# Side-chain changes in a minibinder designed against OmpR

The target was the two-component system response regulator OmpR from Aequoribacter fuscus.

Target sequence: MCEDDTALAGELKQLLIDEGFLCEVAHSGSELDGLLAMKKPDILLLDLQLGAETGLDLANRYRQSMPSVPIVFLSAHGSEQNRIATYEAGAVLFLAKPFAPAELIAVLRSITSRMDLAVKIKLDQVAKRLIGCYRTRHLSEKEYTLLCNLALNYPELTPYDDLIDALSIDPSKDSRSYLEVIVSRLRSKLLRLHEPPLKVLNKTRQGYVLNQAIELD

Starting binder sequence: SRIEEQAARAVDVILNRGRRLSAEERNRRLRRLAAELAQQFNPESLRRVKERAQRLVERRASGREQEAALNFAQIFFNQQIRKARRAERERAAQ

Backbone model:
Amino acid sequence: MCEDDTALAGELKQLLIDEGFLCEVAHSGSELDGLLAMKKPDILLLDLQLGAETGLDLANRYRQSMPSVPIVFLSAHGSEQNRIATYEAGAVLFLAKPFAPAELIAVLRSITSRMDLAVKIKLDQVAKRLIGCYRTRHLSEKEYTLLCNLALNYPELTPYDDLIDALSIDPSKDSRSYLEVIVSRLRSKLLRLHEPPLKVLNKTRQGYVLNQAIELD
Amino acid sequence: SRIEEQAARAVDVILNRGRRLSAEERNRRLRRLAAELAQQFNPESLRRVKERAQRLVERRASGREQEAALNFAQIFFNQQIRKARRAERERAAQ
């Protein structure tokens, strides 16, 4: 957070700490530069009015070095030109002063929820490619069909018989063994794919389930 | 008709245009839709909903988006049809 009003900054810092956030405070652009040299934040809170330097000037600098970090602007001024400039600088949200403490917390929680979504495993349904943070894996037709059925049912399990049918496996006494082969092949392709790891969990005598959601794209 | 209405709703979720839905939020919408389909349609009627949804995708999308949406629709509706057929078999066995 960068705010030159020390009393307001102190109140906001305590509010954020009470709600479970870690908060570092800078009172100027140069103080903020020093803090950011030490560690990368998850979210930047910038006051548009910071004395000699504006929050827009800071945002333009940091967009180039930290393009993935969302920026929330705090402003006493609601002019249309300032709002347009904040969005051109890549602002996620604009919050006009005075604001309710609950409003700030809701904004921050909404942003953190969307950040979690940005790190999801993706399945390209056209190319049959599974994209994780470490690797991209091509899936065979059967591996793709297996994963899609599990992903669509997440967080619910998919019964063995439903998977056998979806994979066009002949329903025989060997059908479970053939399903297990396909599951094993899929599991091999999940190794070193993503953090946290995607896993196909066996619910004994019931079916299979994924341990997390994936994005079907 | 109900078939047309539910096919259009399915296509809206599958195409996901103008929305940045989380995987969890999209799955919740799909689960709600699946529950409504199960209450409204037998397996044969679900096949008709599937075919209508596929035609809507063909009309509304092209290229990679169309191919992805057709694949998605096939997996989703085939799951609903299988669930409906199992429910019919279980009732018949009683």
């Amino acid at each position: 957070m960068c705010e030159d009003d020390t009393a307001l900054a102190g109140e906001l810092k305590q509010l954020l700490i009470d709600e479970g956030f870690l908060c570092e405070v800078a009172h100027s652009g140069s103080e903020l530069d020093g803090l950011l040299a030490m560690k990368k934040p998850d979210i930047l809170l910038l006051d548009l009015q910071l004395g000699a330097e504006t929050g827009l000037d800071l945002a333009n600098r940091y967009r180039q070095s930290m393009p993935s970090v969302p920026i929330v602007f705090l402003s006493a001024h609601g002019s249309e030109q300032n709002r347009i400039a904040t969005y051109e600088a890549g602002a996620v949200l604009f919050l006009a002063k005075p604001f309710a403490p609950a409003e700030l917390i809701a904004v921050l929680r909404s942003i953190t929820s969307r950040m979690d979504l940005a790190v999801k495993i993706k399945l390209d349904q056209v190319a049959k490619r599974l994209i994780g943070c470490y690797r991209t894996r091509h899936l065979s037709e059967k591996e793709y069909t297996l994963l899609c059925n599990l992903a669509l049912n997440y967080p619910e399990l998919t019964p063995y018989d439903d998977l056998i049918d979806a994979l066009s496996i002949d329903p025989s006494k060997d059908s479970r063994s053939y399903l297990e082969v396909i599951v094993s092949r899929l599991r091999s392709k999940l190794l070193r794919l993503h953090e946290p790891p995607l896993k196909v969990l066996n619910k004994t005598r019931q079916g299979y389930v994924l341990n997390q959601a994936i994005e079907l794209d | 008709s109900r078939i047309e209405e539910q096919a259009a709703r399915a296509v809206d979720v599958i195409l996901n245009r103008g929305r940045r839905l989380s995987a969890e939020e999209r799955n919740r919408r799909l689960r709600r839709l699946a529950a409504e389909l199960a209450q409204q349609f037998n397996p044969e009627s679900l096949r008709r909903v599937k075919e209508r949804a596929q035609r809507l995708v063909e009309r509304r999308a092209s290229g990679r988006e169309q191919e992805a949406a057709l694949n998605f629709a096939q997996i989703f509706f085939n799951q609903q049809i299988r669930k409906a057929r199992r429910a019919e078999r279980e009732r018949a066995a009683q």

All structures were predicted, and every outcome reflects a comparison of computed interfaces rather than a measurement.

## Trial 1

The binder received two changes, N to K at position 27 (helix 2) and F to N at position 76 (helix 4). N27 had grazed target A151 and Y154, and F76 target L152. The variant scored far below the starting design, which remained the parent. It could not be placed reliably on the target, and neither change could be singled out.

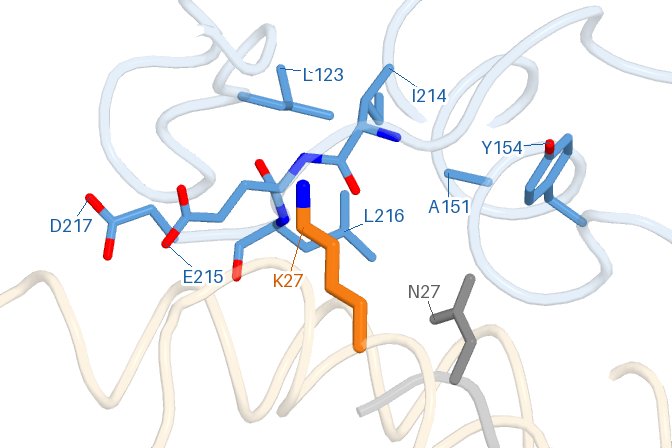
N to K at position 27, overlaid on the parent's pose near target A151, Y154 and L216, with the old side chain gray, the new orange and target residues blue. Each close-up shows one of several predicted models, with close polar atoms joined by dashes; some don't hold up in repeat predictions, and the text doesn't count them.

## Trial 2

Binder F72, which rested against target Q125, L152 and L216, was changed to L. This was predicted to impair binding severely. No dependable binding mode emerged, suggesting that leucine could not fill this largely nonpolar patch as the ring had.

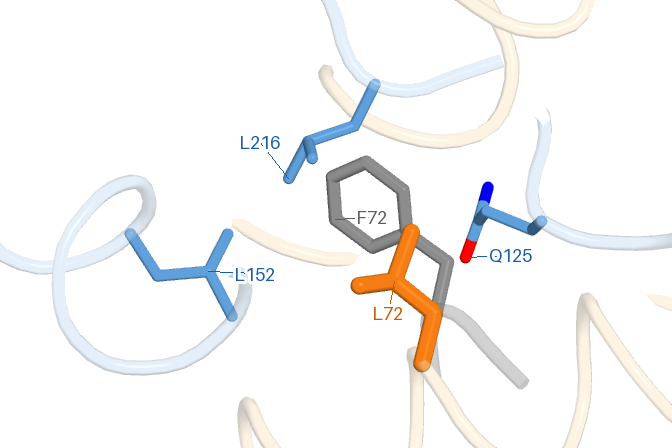
F to L at position 72, with target Q125, L152 and L216.

## Trial 3

Helix 4 was changed from N to E at position 71 and K to Y at position 83. N71 had hydrogen-bonded to the backbone of target Q125, and K83 to target N153. The pair was predicted to improve binding and was carried forward. E71 formed a salt bridge with target K128 and lay against Y144, though near the like-charged E141. Binder Y83 had no lasting contact, while R26 gained a hydrogen bond to target Q125. The new interactions plausibly outweighed those lost.

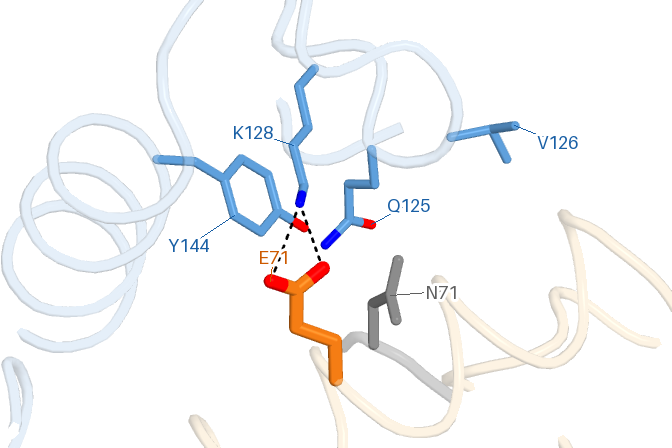
N to E at position 71, with target Q125, K128 and Y144.

## Trial 4

This trial combined N to K at position 27, Q to H at position 79 and R to S at position 86. N27 had hydrogen-bonded to the target backbone at I214 and L216, and Q79 at N149; R86 had paired with target D162. The modelled interface deteriorated sharply. With no trustworthy placement, the loss could not be traced to any one change.

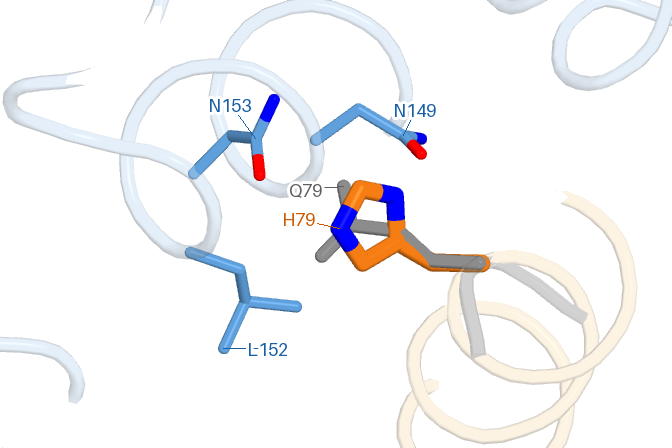
Q to H at position 79, overlaid on the parent's pose near target N149, L152 and N153.

## Trial 5

The changes were E to Y at position 71, I to M at position 75 and R to K at position 86. E71 and R86 had formed salt bridges with target K128 and D162, respectively, and I75 had nestled against target Y144, T145 and C148. The combination was predicted to destabilize the complex greatly. Its geometry was uncertain, leaving lost charge pairing and crowding as possible causes.

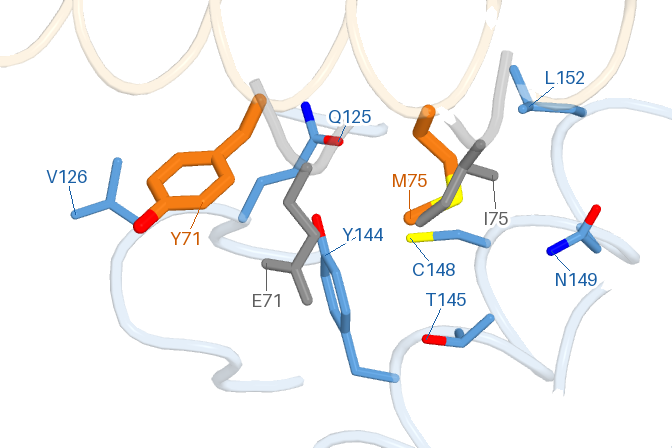
E to Y at position 71 and I to M at position 75, with target Y144, T145 and C148.

## Trial 6

A change of F to E at position 72 replaced the ring lying against target Q125, L152 and L216. The result scored far below the parent. No reliable complex was obtained, probably because burying a carboxylate beside leucines is costly.

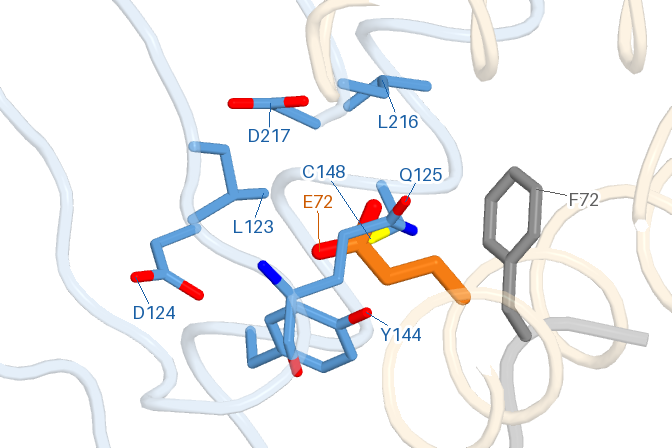
F to E at position 72, overlaid on the parent's pose near target Q125, C148 and L216.

## Trial 7

Helix 1 was changed from Q to L at position 6, a site without persistent target contact. The modelled interface improved, and the variant became the parent. L6 likewise stayed clear of the target, but binder R19 gained a salt bridge with target D217. Any effect was presumably indirect, as local contacts did not explain it.

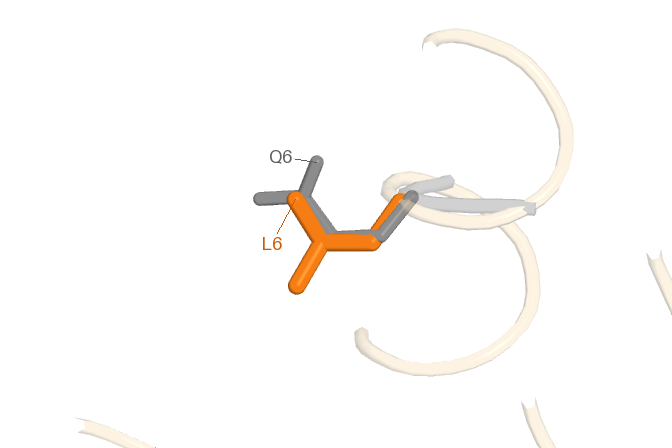
Q to L at position 6, with no target residue near enough to draw.

## Trial 8

The next change was R to L at position 82. This helix 4 arginine had hydrogen-bonded to target N149, lain along D162, D165 and A166, and formed a salt bridge with D165. Binding was predicted to be greatly impaired. The binder found no convincing position, consistent with leucine lacking the necessary reach and polar groups.

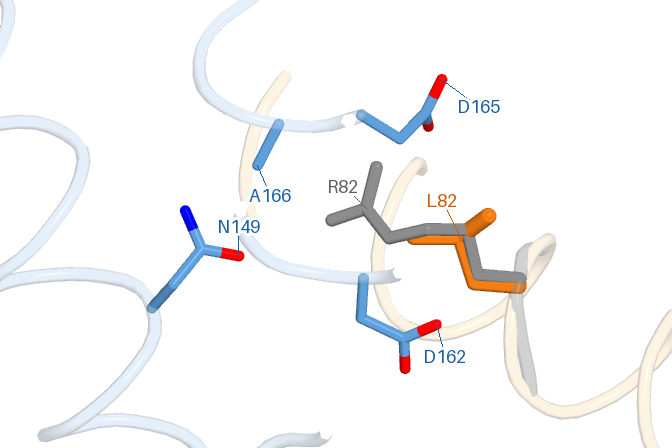
R to L at position 82, overlaid on the parent's pose near target N149, D162 and D165.

## Trial 9

L to F at position 30 accompanied E to Q at position 71 and R to N at position 82. L30, in helix 2, had no regular target partner, whereas E71 had paired with target K128 and R82 with target D165. The variant fell far below the parent in score. F30 remained unengaged, and Q71 hydrogen-bonded to target K128, E141 and T145. N82 touched only target D162, and binder R19 and R26 lost their bonds to target D217 and Q125. The new contacts apparently could not replace the salt bridges.

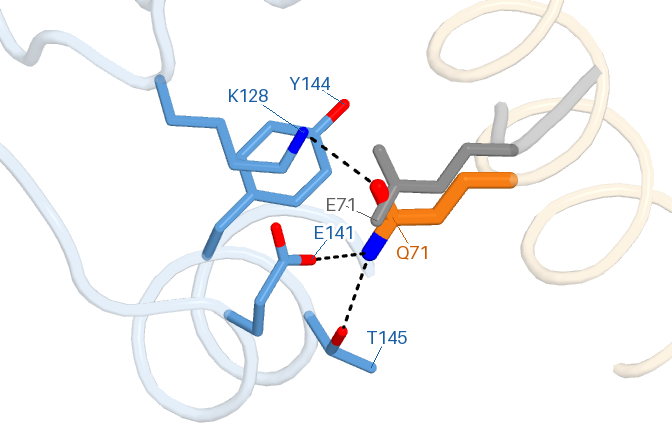
E to Q at position 71, with target K128, E141, Y144 and T145.

## Trial 10

Changing R to E at position 82 reversed the charge facing target D162 and D165. Strong destabilization of the complex was predicted. No credible arrangement was found, likely reflecting repulsion from these aspartates on top of the lost arginine contacts.

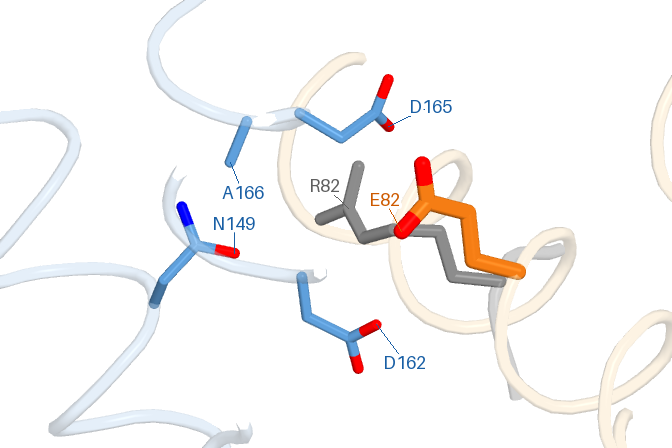
R to E at position 82, overlaid on the parent's pose near target D162 and D165.

## Trial 11

Q to K at position 79 and R to K at position 82 replaced residues that had both hydrogen-bonded to target N149. The modelled interface deteriorated greatly. K79 touched target L152 and, like binder Y83, hydrogen-bonded to target N153, while K82 kept the salt bridge with target D165. Neither lysine bonded to N149, which may explain why preserving charge was insufficient.

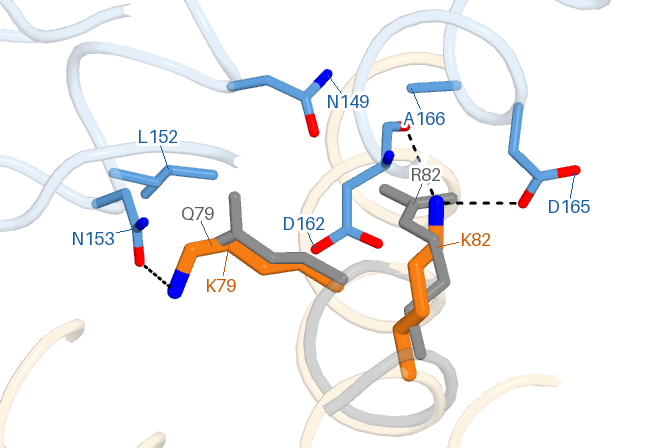
Q to K at position 79 and R to K at position 82, with target N149, N153 and D165.

## Trial 12

R to G at position 19, in a loop, was combined with A to S at position 23 and N to Q at position 27 in helix 2. R19 had paired with target D217, A23 had touched target E215, and N27 had bonded to the backbone of target I214. The variant scored above the parent and replaced it. G19 lost the salt bridge, but S23 hydrogen-bonded to D217 instead. Q27 bonded to the target backbone at both I214 and L216 and leaned on L216, perhaps through its greater reach. Individual contributions were not isolated.

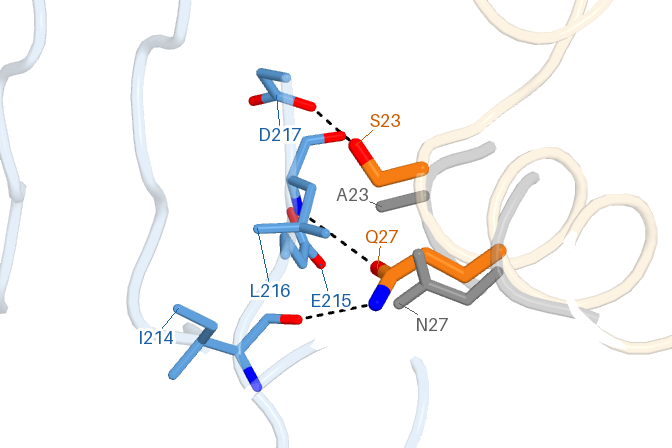
A to S at position 23 and N to Q at position 27, with target I214 through D217.

## Trial 13

The binder was changed from E to R at position 24, Q to E at position 27 and F to L at position 72. E24 had paired with target K120 near the acidic D116 and E215, Q27 had held the target backbone, and F72 had contacted target Q125, L152 and L216. These changes were predicted to impair binding heavily. R24 paired with D116 but lay near the like-charged K120, E27 disengaged, and L72 retained only L152. Leucine had already been damaging alone, and glutamate lacks the amide donor that probably suited the target backbone.

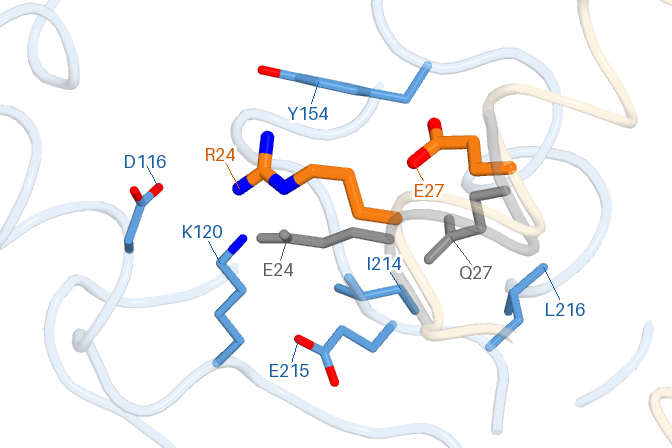
E to R at position 24 and Q to E at position 27, with target D116, K120, I214 and L216.

## Trial 14

Changes of R to K at positions 82 and 86 replaced the salt-bridge partners of target D165 and D162. The design scored far below the parent. K82 still paired with D165 but lost target N149, K86 made no sustained contact, and binder Q27 lost its hydrogen bond to target L216. Lysine seemingly could not reproduce arginine's broader hydrogen bonding at one or both sites.

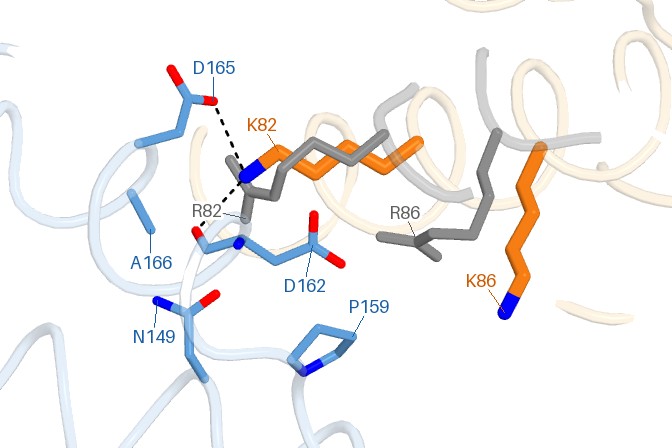
R to K at positions 82 and 86, with target N149, D162 and D165.

## Trial 15

Q to L at position 79 replaced an amide bonded to the backbone of target N149. This was predicted to destabilize the complex severely. The binder's placement became uncertain, suggesting a need for a hydrogen bond that the leucine side chain cannot form.

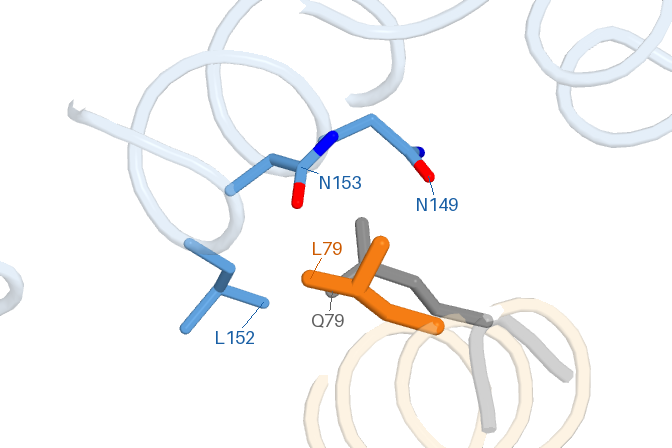
Q to L at position 79, overlaid on the parent's pose near target N149, L152 and N153.

## Trial 16

Y to K at position 83 restored the starting residue where tyrosine had lacked a stable target contact. Binding was predicted to improve, and the change was kept. K83 again hydrogen-bonded to target N153, the likely source of the gain. This suggested that trial 3 had benefited from E71 despite the tyrosine.

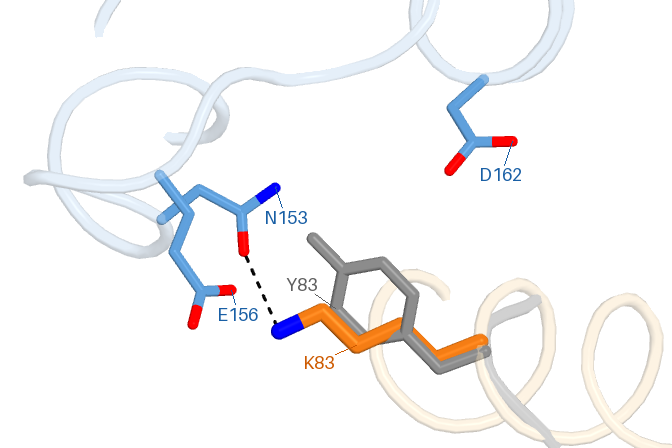
Y to K at position 83, with target N153, E156 and D162.

## Final design and target preferences

The best design came from trial 16 and scored far above the start, with a confidently modelled interface. It retained the new residues L6, G19, S23, Q27 and E71.

Final binder sequence: SRIEELAARAVDVILNRGGRLSSEERQRRLRRLAAELAQQFNPESLRRVKERAQRLVERRASGREQEAALEFAQIFFNQQIRKARRAERERAAQ

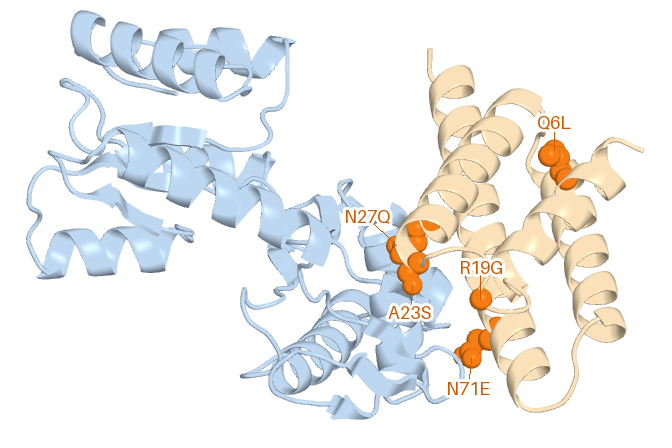
The final complex, with the target pale blue, the binder pale orange and side chains that differ from the start as orange spheres.

The predictions favored a nonpolar center on binder helix 4: aromatic F72 against target L152 and L216, flanked by I75 and F76, neither of which was varied alone. Around it, they favored an acid at 71 for target K128, glutamine at 79 for target N149, lysine at 83 for target N153, and arginines at 82 and 86 for target D165 and D162. On helix 2, they favored a small hydroxyl at 23 and a long amide at 27 along target I214 through D217. Support for positions 23, 27, 71 and 86 came only from combined changes.

The predictions most clearly disfavored leucine or glutamate at binder positions 72 and 82, and leucine at 79. Every variant with lysine at 82 or 86 also scored far lower, suggesting that side-chain shape and hydrogen bonding mattered alongside charge.